# A nanobody against a head decoration protein, one substitution at a time

An aspartate sits between two threonines on a strand of our target, the head decoration protein from Eubacteriales. Nearby lie several valines, a proline and a methionine, so this site combines charge with hydrophobic surface.

Here is the target: MANLVEKREFTPKKFYAGEFPVVTDTGTAGKEIAQYDMIMSVTDSTSGAVTLEPATTAGIANVVGIAVNAAKAEEPVVYIMTGEVFADAVNIGAVDAAAAKAALRKLSIFLK

Our starting binder is a 123-residue nanobody: EVQLVESGGGLVQPGGSLRLSCAASGFTVSNNTMSWVRQAPGKGLEWIGVISVRGSAAYNPSLKSLVTISRDNSKNTLYLQMNSLRAEDTATYYCARFNVFLLKLYGFGFDIWGQGTTVTVSS

Modelled complex:
């Protein structure tokens, strides 16, 4: 009962593709985020508050990493800022694959 | 040996405040994403919040006004400050180390957590 770990049988989808150091940060979801979404920061123009959302083509310059947990609006999000990950594990939505790869590489997230 | 030990729980009156501690050994708190989780009697686990390596914290919105997560790197200790406590905050409180490599296999991604400390809010 005190243990958060849930045992399951599997063929899990691999996400981490190598040994490049993984650095994480946290933020607050501005809208629903799925696990392994490429995410961007969004700054409210009035309050200056920063939240995280699934990345869009328009927001490509504000990509901050890849979410490791799913979150509803206003819930906490942990995301990687750096690492080697399999390209087919990352949800890039409608963002062009070459553009997503380039944006993530600038962060030191390397799609494999 | 890697270990997390929670303390500071007990009986508190409604409206009261309490600070829980989580002493870590075998690893450095400030090098890890750390979290507080609680379980009320008969309920599932509820994520309270998380503090990053950089020291930024994010919280469950239903609890955000009541709680603050902090750490003291010199004591290798994580804290949960709770204010304006209500009867529904009665629960066992756990600290946990987030391991992003485990989320896919284990659901919540915590590789180490303690035995918990119990908070009872009652008049």
């Amino acid at each position: 009962m005190a243990n958060l770990v849930e045992k399951r049988e599997f063929t899990p989808k691999k996400f981490y593709a190598g040994e490049f150091p993984v650095v994480t940060d946290t933020g607050t979801a501005g809208k629903e985020i799925a696990q392994y979404d490429m995410i961007m920061s969004v700054t409210d123009s009035t309050s200056g508050a920063v939240t995280l959302e699934p990345a869009t083509t328009a927001g490509i310059a504000n990509v901050v990493g890849i979410a490791v947990n799913a979150a509803k609006a206003e819930e906490p999000v942990v995301y990687i800022m750096t690492g080697e990950v399999f390209a087919d594990a990352v949800n890039i939505g409608a963002v062009d694959a070459a553009a997503a790869k380039a944006a993530l590489r600038k962060l030191s997230i390397f799609l494999k | 040996e890697v270990q997390l030990v929670e303390s500071g729980g007990g009986l508190v009156q409604p409206g009261g405040s309490l600070r829980l501690s989580c002493a870590a050994s075998g690893f450095t708190v400030s090098n890890n994403t750390m979290s507080w989780v609680r379980q009320a009697p008969g309920k599932g686990l509820e994520w309270i919040g998380v503090i990053s390596v950089r020291g930024s914290a994010a919280y469950n919105p239903s609890l955000k006004s009541l709680v603050t997560i902090s750490r003291d790197n010199s004591k290798n200790t994580l804290y949960l400050q709770m204010n304006s406590l209500r009867a529904e905050d009665t629960a066992t409180y756990y600290c946990a180390r987030f391991n992003v490599f485990l989320l896919k296999l284990y659901g919540f991604g915590f590789d180490i957590w303690g035995q918990g400390t119990t908070v009872t809010v009652s008049s």

Numbering runs sequentially along each chain, without an antibody scheme. All structures and binding effects here are computed rather than measured, and they may be mistaken. Each round makes one substitution in the running best, beginning with the starting design, which the model cannot place reliably on the target.

## 1. S52T

We begin in CDR2, adding a methyl group to Ser52, whose partners are unknown. Predicted affinity falls. The variant has no dependable pose either, so contacts cannot explain the loss, and we keep serine.

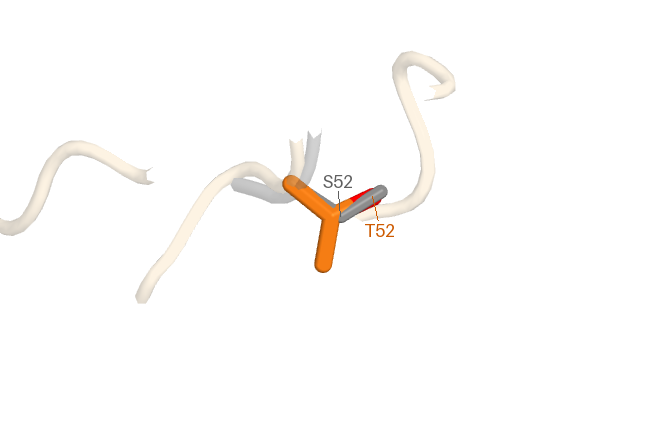
S52T, with the old binder overlaid on the new pose: the old side chain is gray and the new one orange, while target residues, blue in close-ups, are too distant to appear. These views use one predicted model apiece and draw its polar contacts as dashes; the text goes by what most predictions agree on, which may be fewer bonds.

## 2. F110W

In CDR3, Phe110, with no assignable contacts, becomes the larger tryptophan. This design ranks lower than the start. Its placement remains uncertain, leaving the cause open.

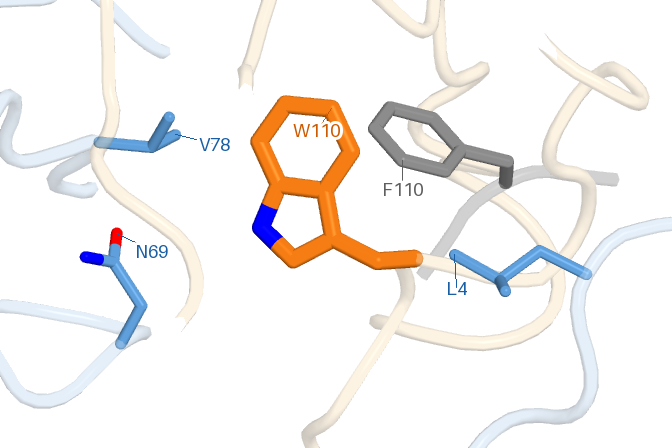
F110W with target residues Leu4, Asn69 and Val78.

## 3. F98I

Phe98, another CDR3 residue without known partners, trades its ring for branched isoleucine. The substitution is predicted to impair binding. The ring's size or shape may matter, but we have no trustworthy complex in which to check.

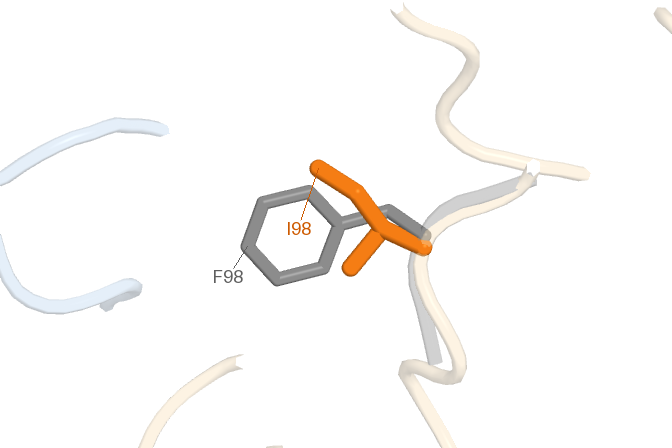
F98I, with the old binder overlaid on the new pose and no target residue near enough to draw.

## 4. L103V

Further along CDR3, Leu103, likewise unplaced, shortens to valine. Predicted affinity rises, and this becomes the running best. We now have a pose to read, although Val103 makes no consistent contact with the target. Any benefit is probably indirect, perhaps through the loop shapes that a beta-branched residue favors.

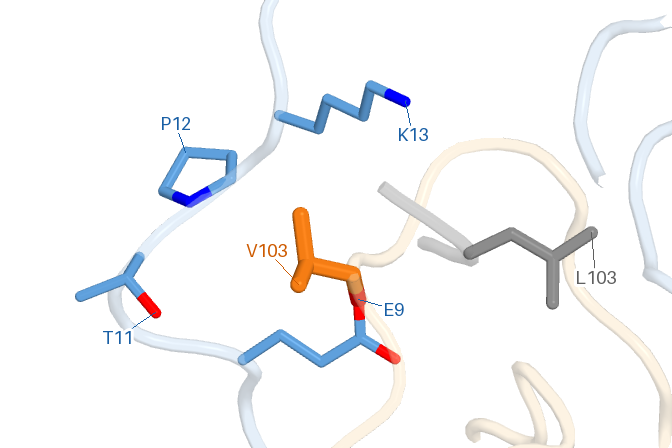
L103V, overlaid on the new pose, with target residues Glu9, Thr11, Pro12 and Lys13.

## 5. R54K

Arg54 in CDR2 lies against the target's Asp25 and forms a salt bridge with it. With lysine here, the nanobody is less likely to bind, by the model. Its pose becomes uncertain too. Positive charge alone seems insufficient: arginine's flat guanidinium can meet a carboxylate in ways that lysine's amine cannot.

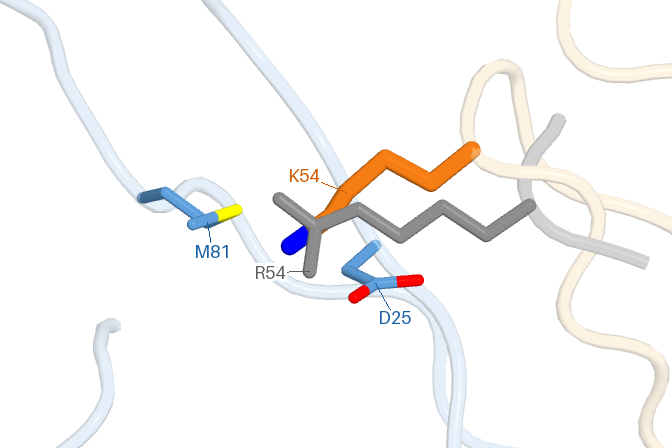
R54K with target residues Asp25 and Met81.

## 6. L102G

Glycine replaces Leu102, a CDR3 residue with no lasting target contact. Predicted affinity falls sharply, and the model no longer settles on a pose. Lost contacts do not explain this; glycine may leave the loop too flexible.

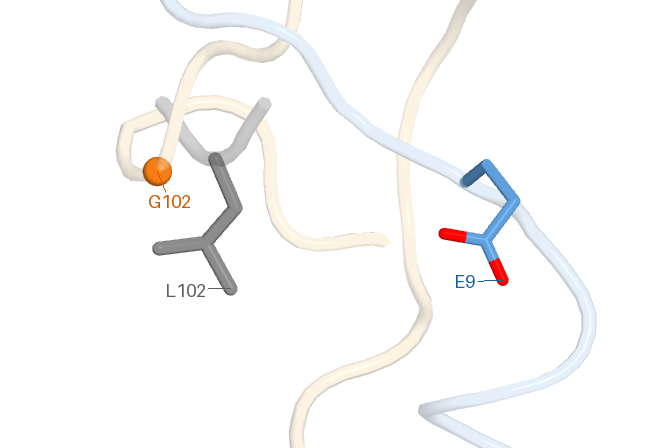
L102G with target residue Glu9.

## 7. V50N

Val50 in CDR2 rests against the target's Thr26, and here it becomes asparagine. The variant ranks far lower and has no reliable placement. A plausible reason is that a polar amide pays a price for shedding water where valine packs comfortably.

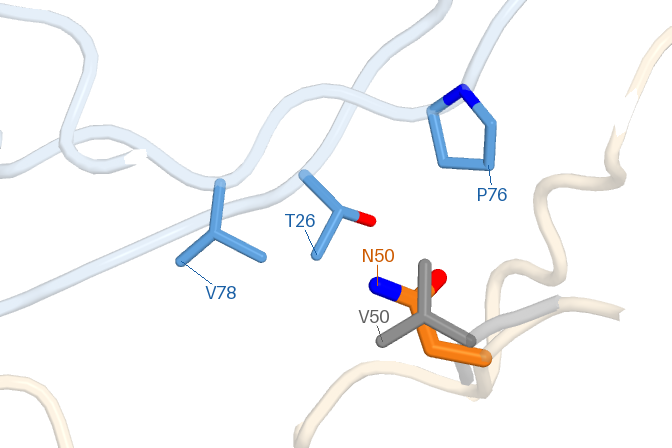
V50N, overlaid on the earlier pose, with target residues Thr26, Pro76 and Val78.

## 8. F101L

Leucine replaces CDR3's Phe101, whose ring meets the target's Tyr16 and Val22. This is predicted to impair binding severely. No clear pose survives, suggesting that this patch needs a broad aromatic face as well as hydrophobicity.

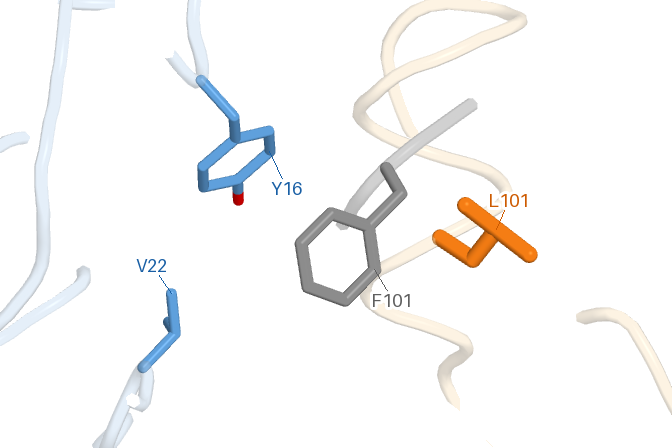
F101L with target residues Tyr16 and Val22.

## 9. T33L

In CDR1, Thr33 only grazes the target's Thr24 and Thr26. With leucine in its place, the design ranks higher, making L103V+T33L the running best. The pose shifts: Leu33 packs against Thr24, and the binder's Val50 gains contact with the target's Val78. The longer nonpolar side chain probably fills space that threonine leaves open.

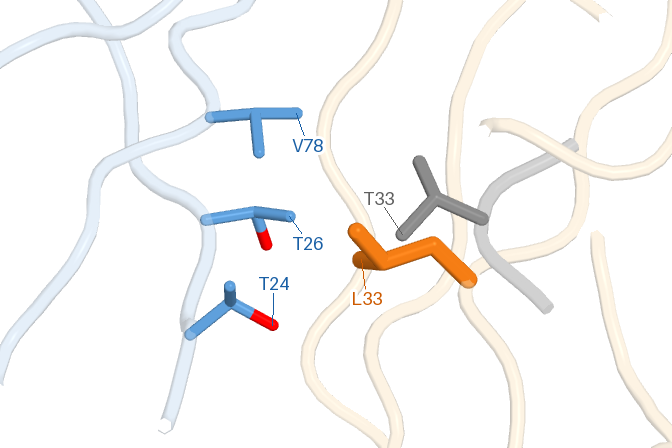
T33L with target residues Thr24, Thr26 and Val78.

## 10. F101L

With Leu33 present, the binder's Phe101 still leans on the target's Tyr16 and Val22, and again becomes leucine. Predicted affinity falls steeply, and the pose loses definition. Better packing at CDR1 apparently cannot compensate for the missing ring.

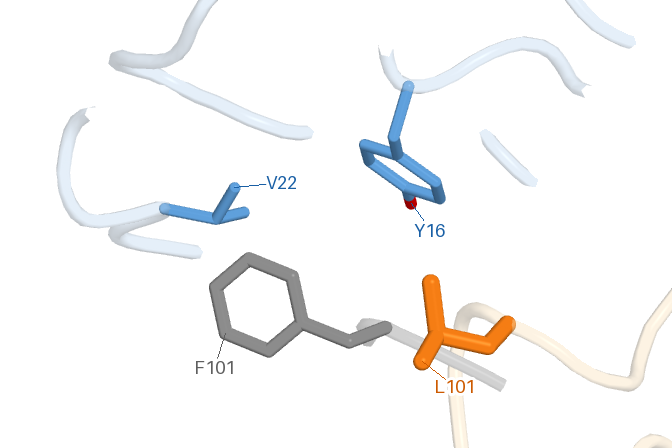
F101L in the Leu33 background, with target residues Tyr16 and Val22.

## 11. K104D

Lys104 in CDR3 lies against the target's Phe10; aspartate shortens the side chain and reverses its charge. Predicted affinity rises greatly, and we carry L103V+T33L+K104D forward.

Asp104 itself only brushes the target's Gln35, but the binder's Tyr106 gains a backbone-to-backbone hydrogen bond with the target's Ala70. The likely gain is a better-seated loop, although the charge reversal may also contribute directly.

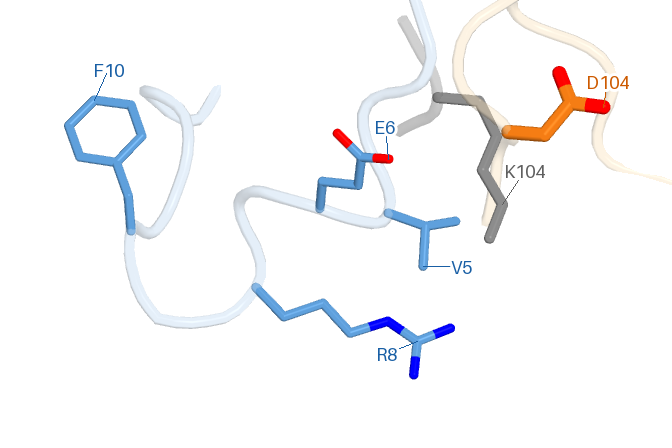
K104D with target residues Val5, Glu6, Arg8 and Phe10.

## 12. S52D

The binder's Ser52 now has visible partners: it hydrogen-bonds to the target's Asp25 and nestles against that residue and Thr26. Aspartate here makes the design far less likely to bind, by the model. The pose becomes unreliable, plausibly because a larger side chain crowds the strand and brings two negative charges together.

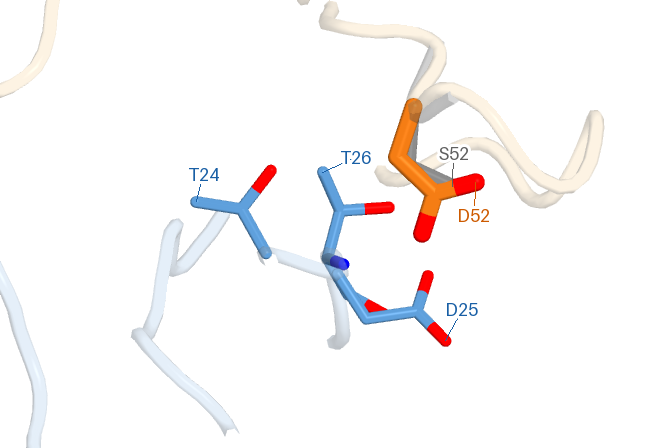
S52D, overlaid on the earlier pose, with target residues Thr24, Asp25 and Thr26.

## 13. L105F

Leu105 in CDR3, in glancing contact with the target's Gln35, becomes phenylalanine. The ranking hardly moves, so leucine stays. The ring does reach the target's Phe10, a reminder that an added contact need not bring a net benefit.

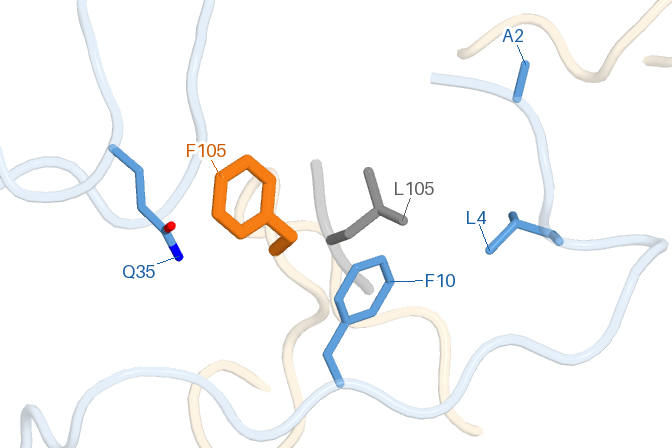
L105F with target residues Ala2, Leu4, Phe10 and Gln35.

## 14. D104H

Histidine replaces the binder's Asp104, which just reaches the target's Gln35. The design ranks far lower.

In a shifted pose, the binder's His104 and Val103 meet the target's Pro12 and Val68, respectively. However, its Tyr106 loses the backbone bond to target Ala70, and its Phe108 leaves target Asn69. This supports the idea that aspartate helps by positioning CDR3.

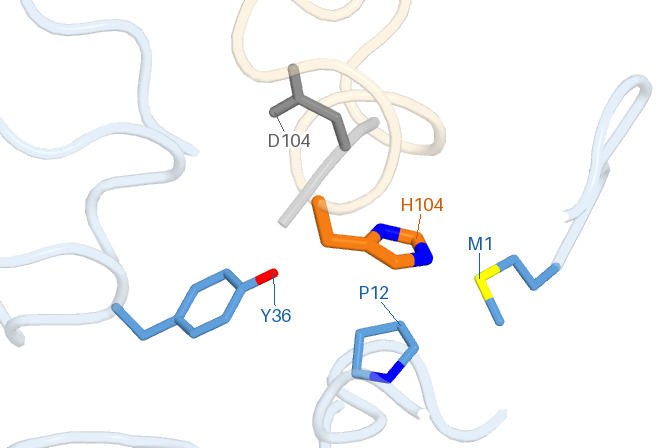
D104H, overlaid on the new pose, with target residues Met1, Pro12 and Tyr36.

## 15. S52Y

Back in CDR2, tyrosine replaces Ser52, the hydrogen-bond partner of the target's Asp25. Predicted affinity falls a long way, with no dependable pose remaining. Threonine, aspartate and tyrosine are all larger than serine, so this position probably has room only for something small.

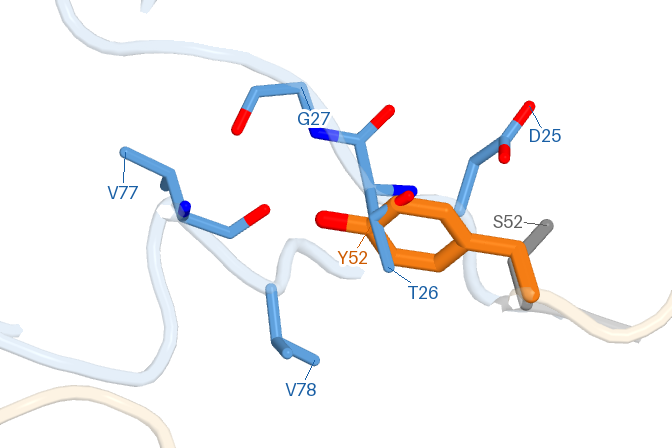
S52Y, overlaid on the earlier pose, with target residues Asp25, Thr26, Gly27, Val77 and Val78.

## 16. F98V

Phe98 in CDR3 covers the target's Val68 and Val78. Substituting valine is predicted to impair binding.

Val98 finds no steady partner, and the pose shifts, bringing the binder's Phe108 onto those valines. Meanwhile, the binder's Trp47, Val50 and Arg54 lose their packing against the target's Asn69, Val78 and Asp25, respectively. As with isoleucine earlier, a smaller branched residue seems unable to stand in for the ring.

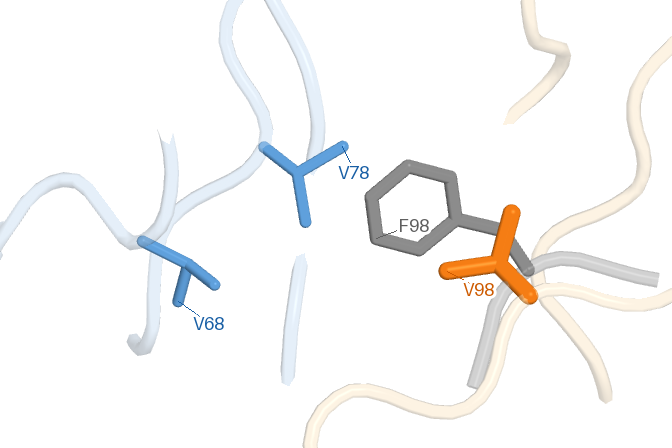
F98V with target residues Val68 and Val78.

## 17. L105T

The binder's Leu105, skimming the target's Gln35, becomes the smaller, polar threonine. Predicted affinity is essentially unchanged, and the running best stands. Thr105 touches Gln35 just as lightly, suggesting that hydrophobicity matters little here.

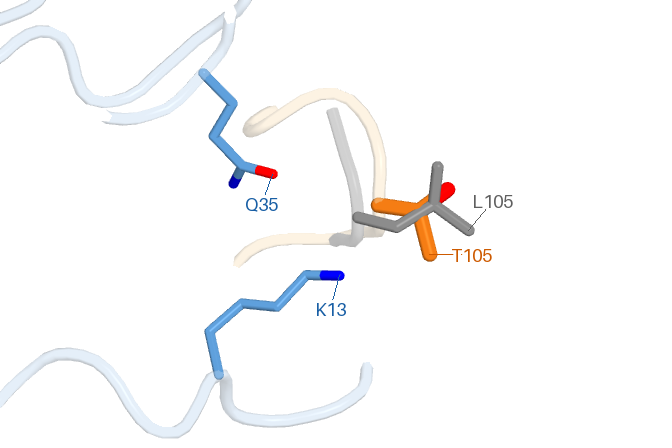
L105T, overlaid on the new pose, with target residues Lys13 and Gln35.

## 18. L105I

The same leucine, at the fringe of the target's Gln35, becomes its isomer isoleucine. This ranks about level, and we retain leucine. Ile105 meets the target's Thr11, while the binder's Asp104 reaches the target's Arg8. These contacts seem to add little at a tolerant position.

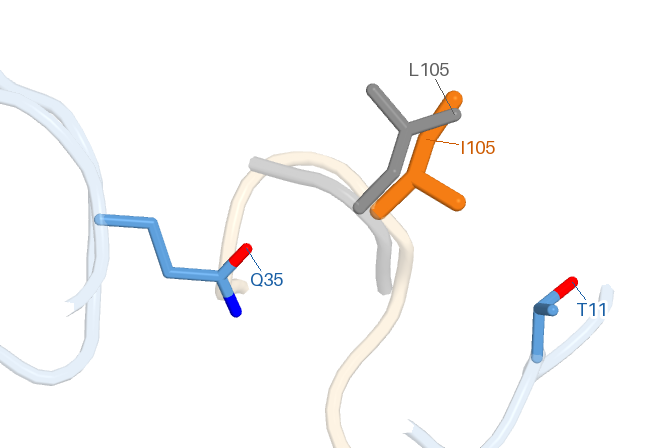
L105I, overlaid on the new pose, with target residues Thr11 and Gln35.

## 19. Y59E

Tyr59 in CDR2 lightly touches the target's Glu74 and Pro76. With glutamate there, predicted affinity falls. Glu59 keeps those faint contacts, but the binder's Pro61 loses its packing against the target's Glu75. Repulsion from the target's neighboring glutamates is a reasonable explanation.

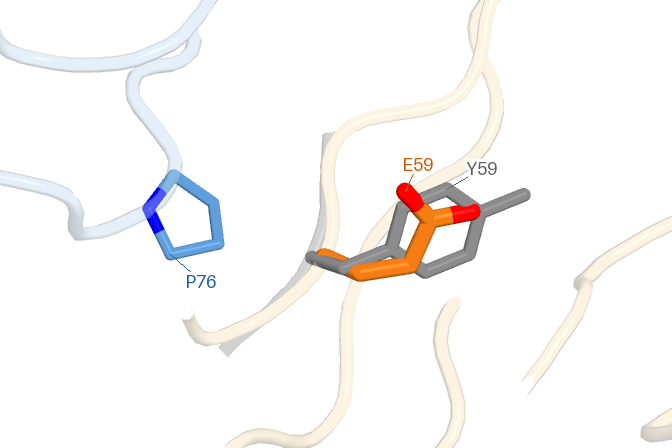
Y59E with target residue Pro76.

## What this target wants from a binder

The best design in the series is L103V+T33L+K104D. It ranks far higher than the start and has a confidently modelled interface.

Its sequence is: EVQLVESGGGLVQPGGSLRLSCAASGFTVSNNLMSWVRQAPGKGLEWIGVISVRGSAAYNPSLKSLVTISRDNSKNTLYLQMNSLRAEDTATYYCARFNVFLVDLYGFGFDIWGQGTTVTVSS

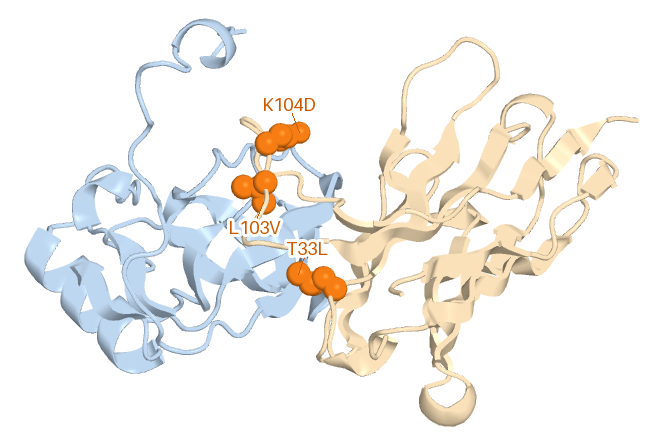
The final complex, with the target pale blue, the binder pale orange and the side chains changed by L103V+T33L+K104D as orange spheres.

Around the target's Asp25, the predictions favor a precise polar arrangement from CDR2: a small serine at 52 for hydrogen bonding and arginine at 54 for the salt bridge. The binder's Ser56 also hydrogen-bonds there, though no round tests it.

On the nonpolar surface, they favor aromatic rings from CDR3, with Phe98 over target Val68 and Val78, and Phe101 against target Tyr16 and Val22. Aliphatic Leu33 and Val50 in the binder suit the target's Thr24, Thr26 and Val78. Framework Trp47, also untested, adds packing against target Asn69, Pro76 and Val78.

CDR3 residues with little direct contact matter too. The model prefers leucine to glycine at 102, valine to leucine at 103, and aspartate to lysine or histidine at 104, where aspartate accompanies the backbone bond from binder Tyr106 to target Ala70. Position 105 accepts every replacement tried.

The predictions argue against enlarging the binder's Ser52 or Phe110, swapping Arg54 for lysine, shrinking the rings at 98 and 101, putting a polar amide at 50, or placing acidic side chains beside the target's own carboxylates.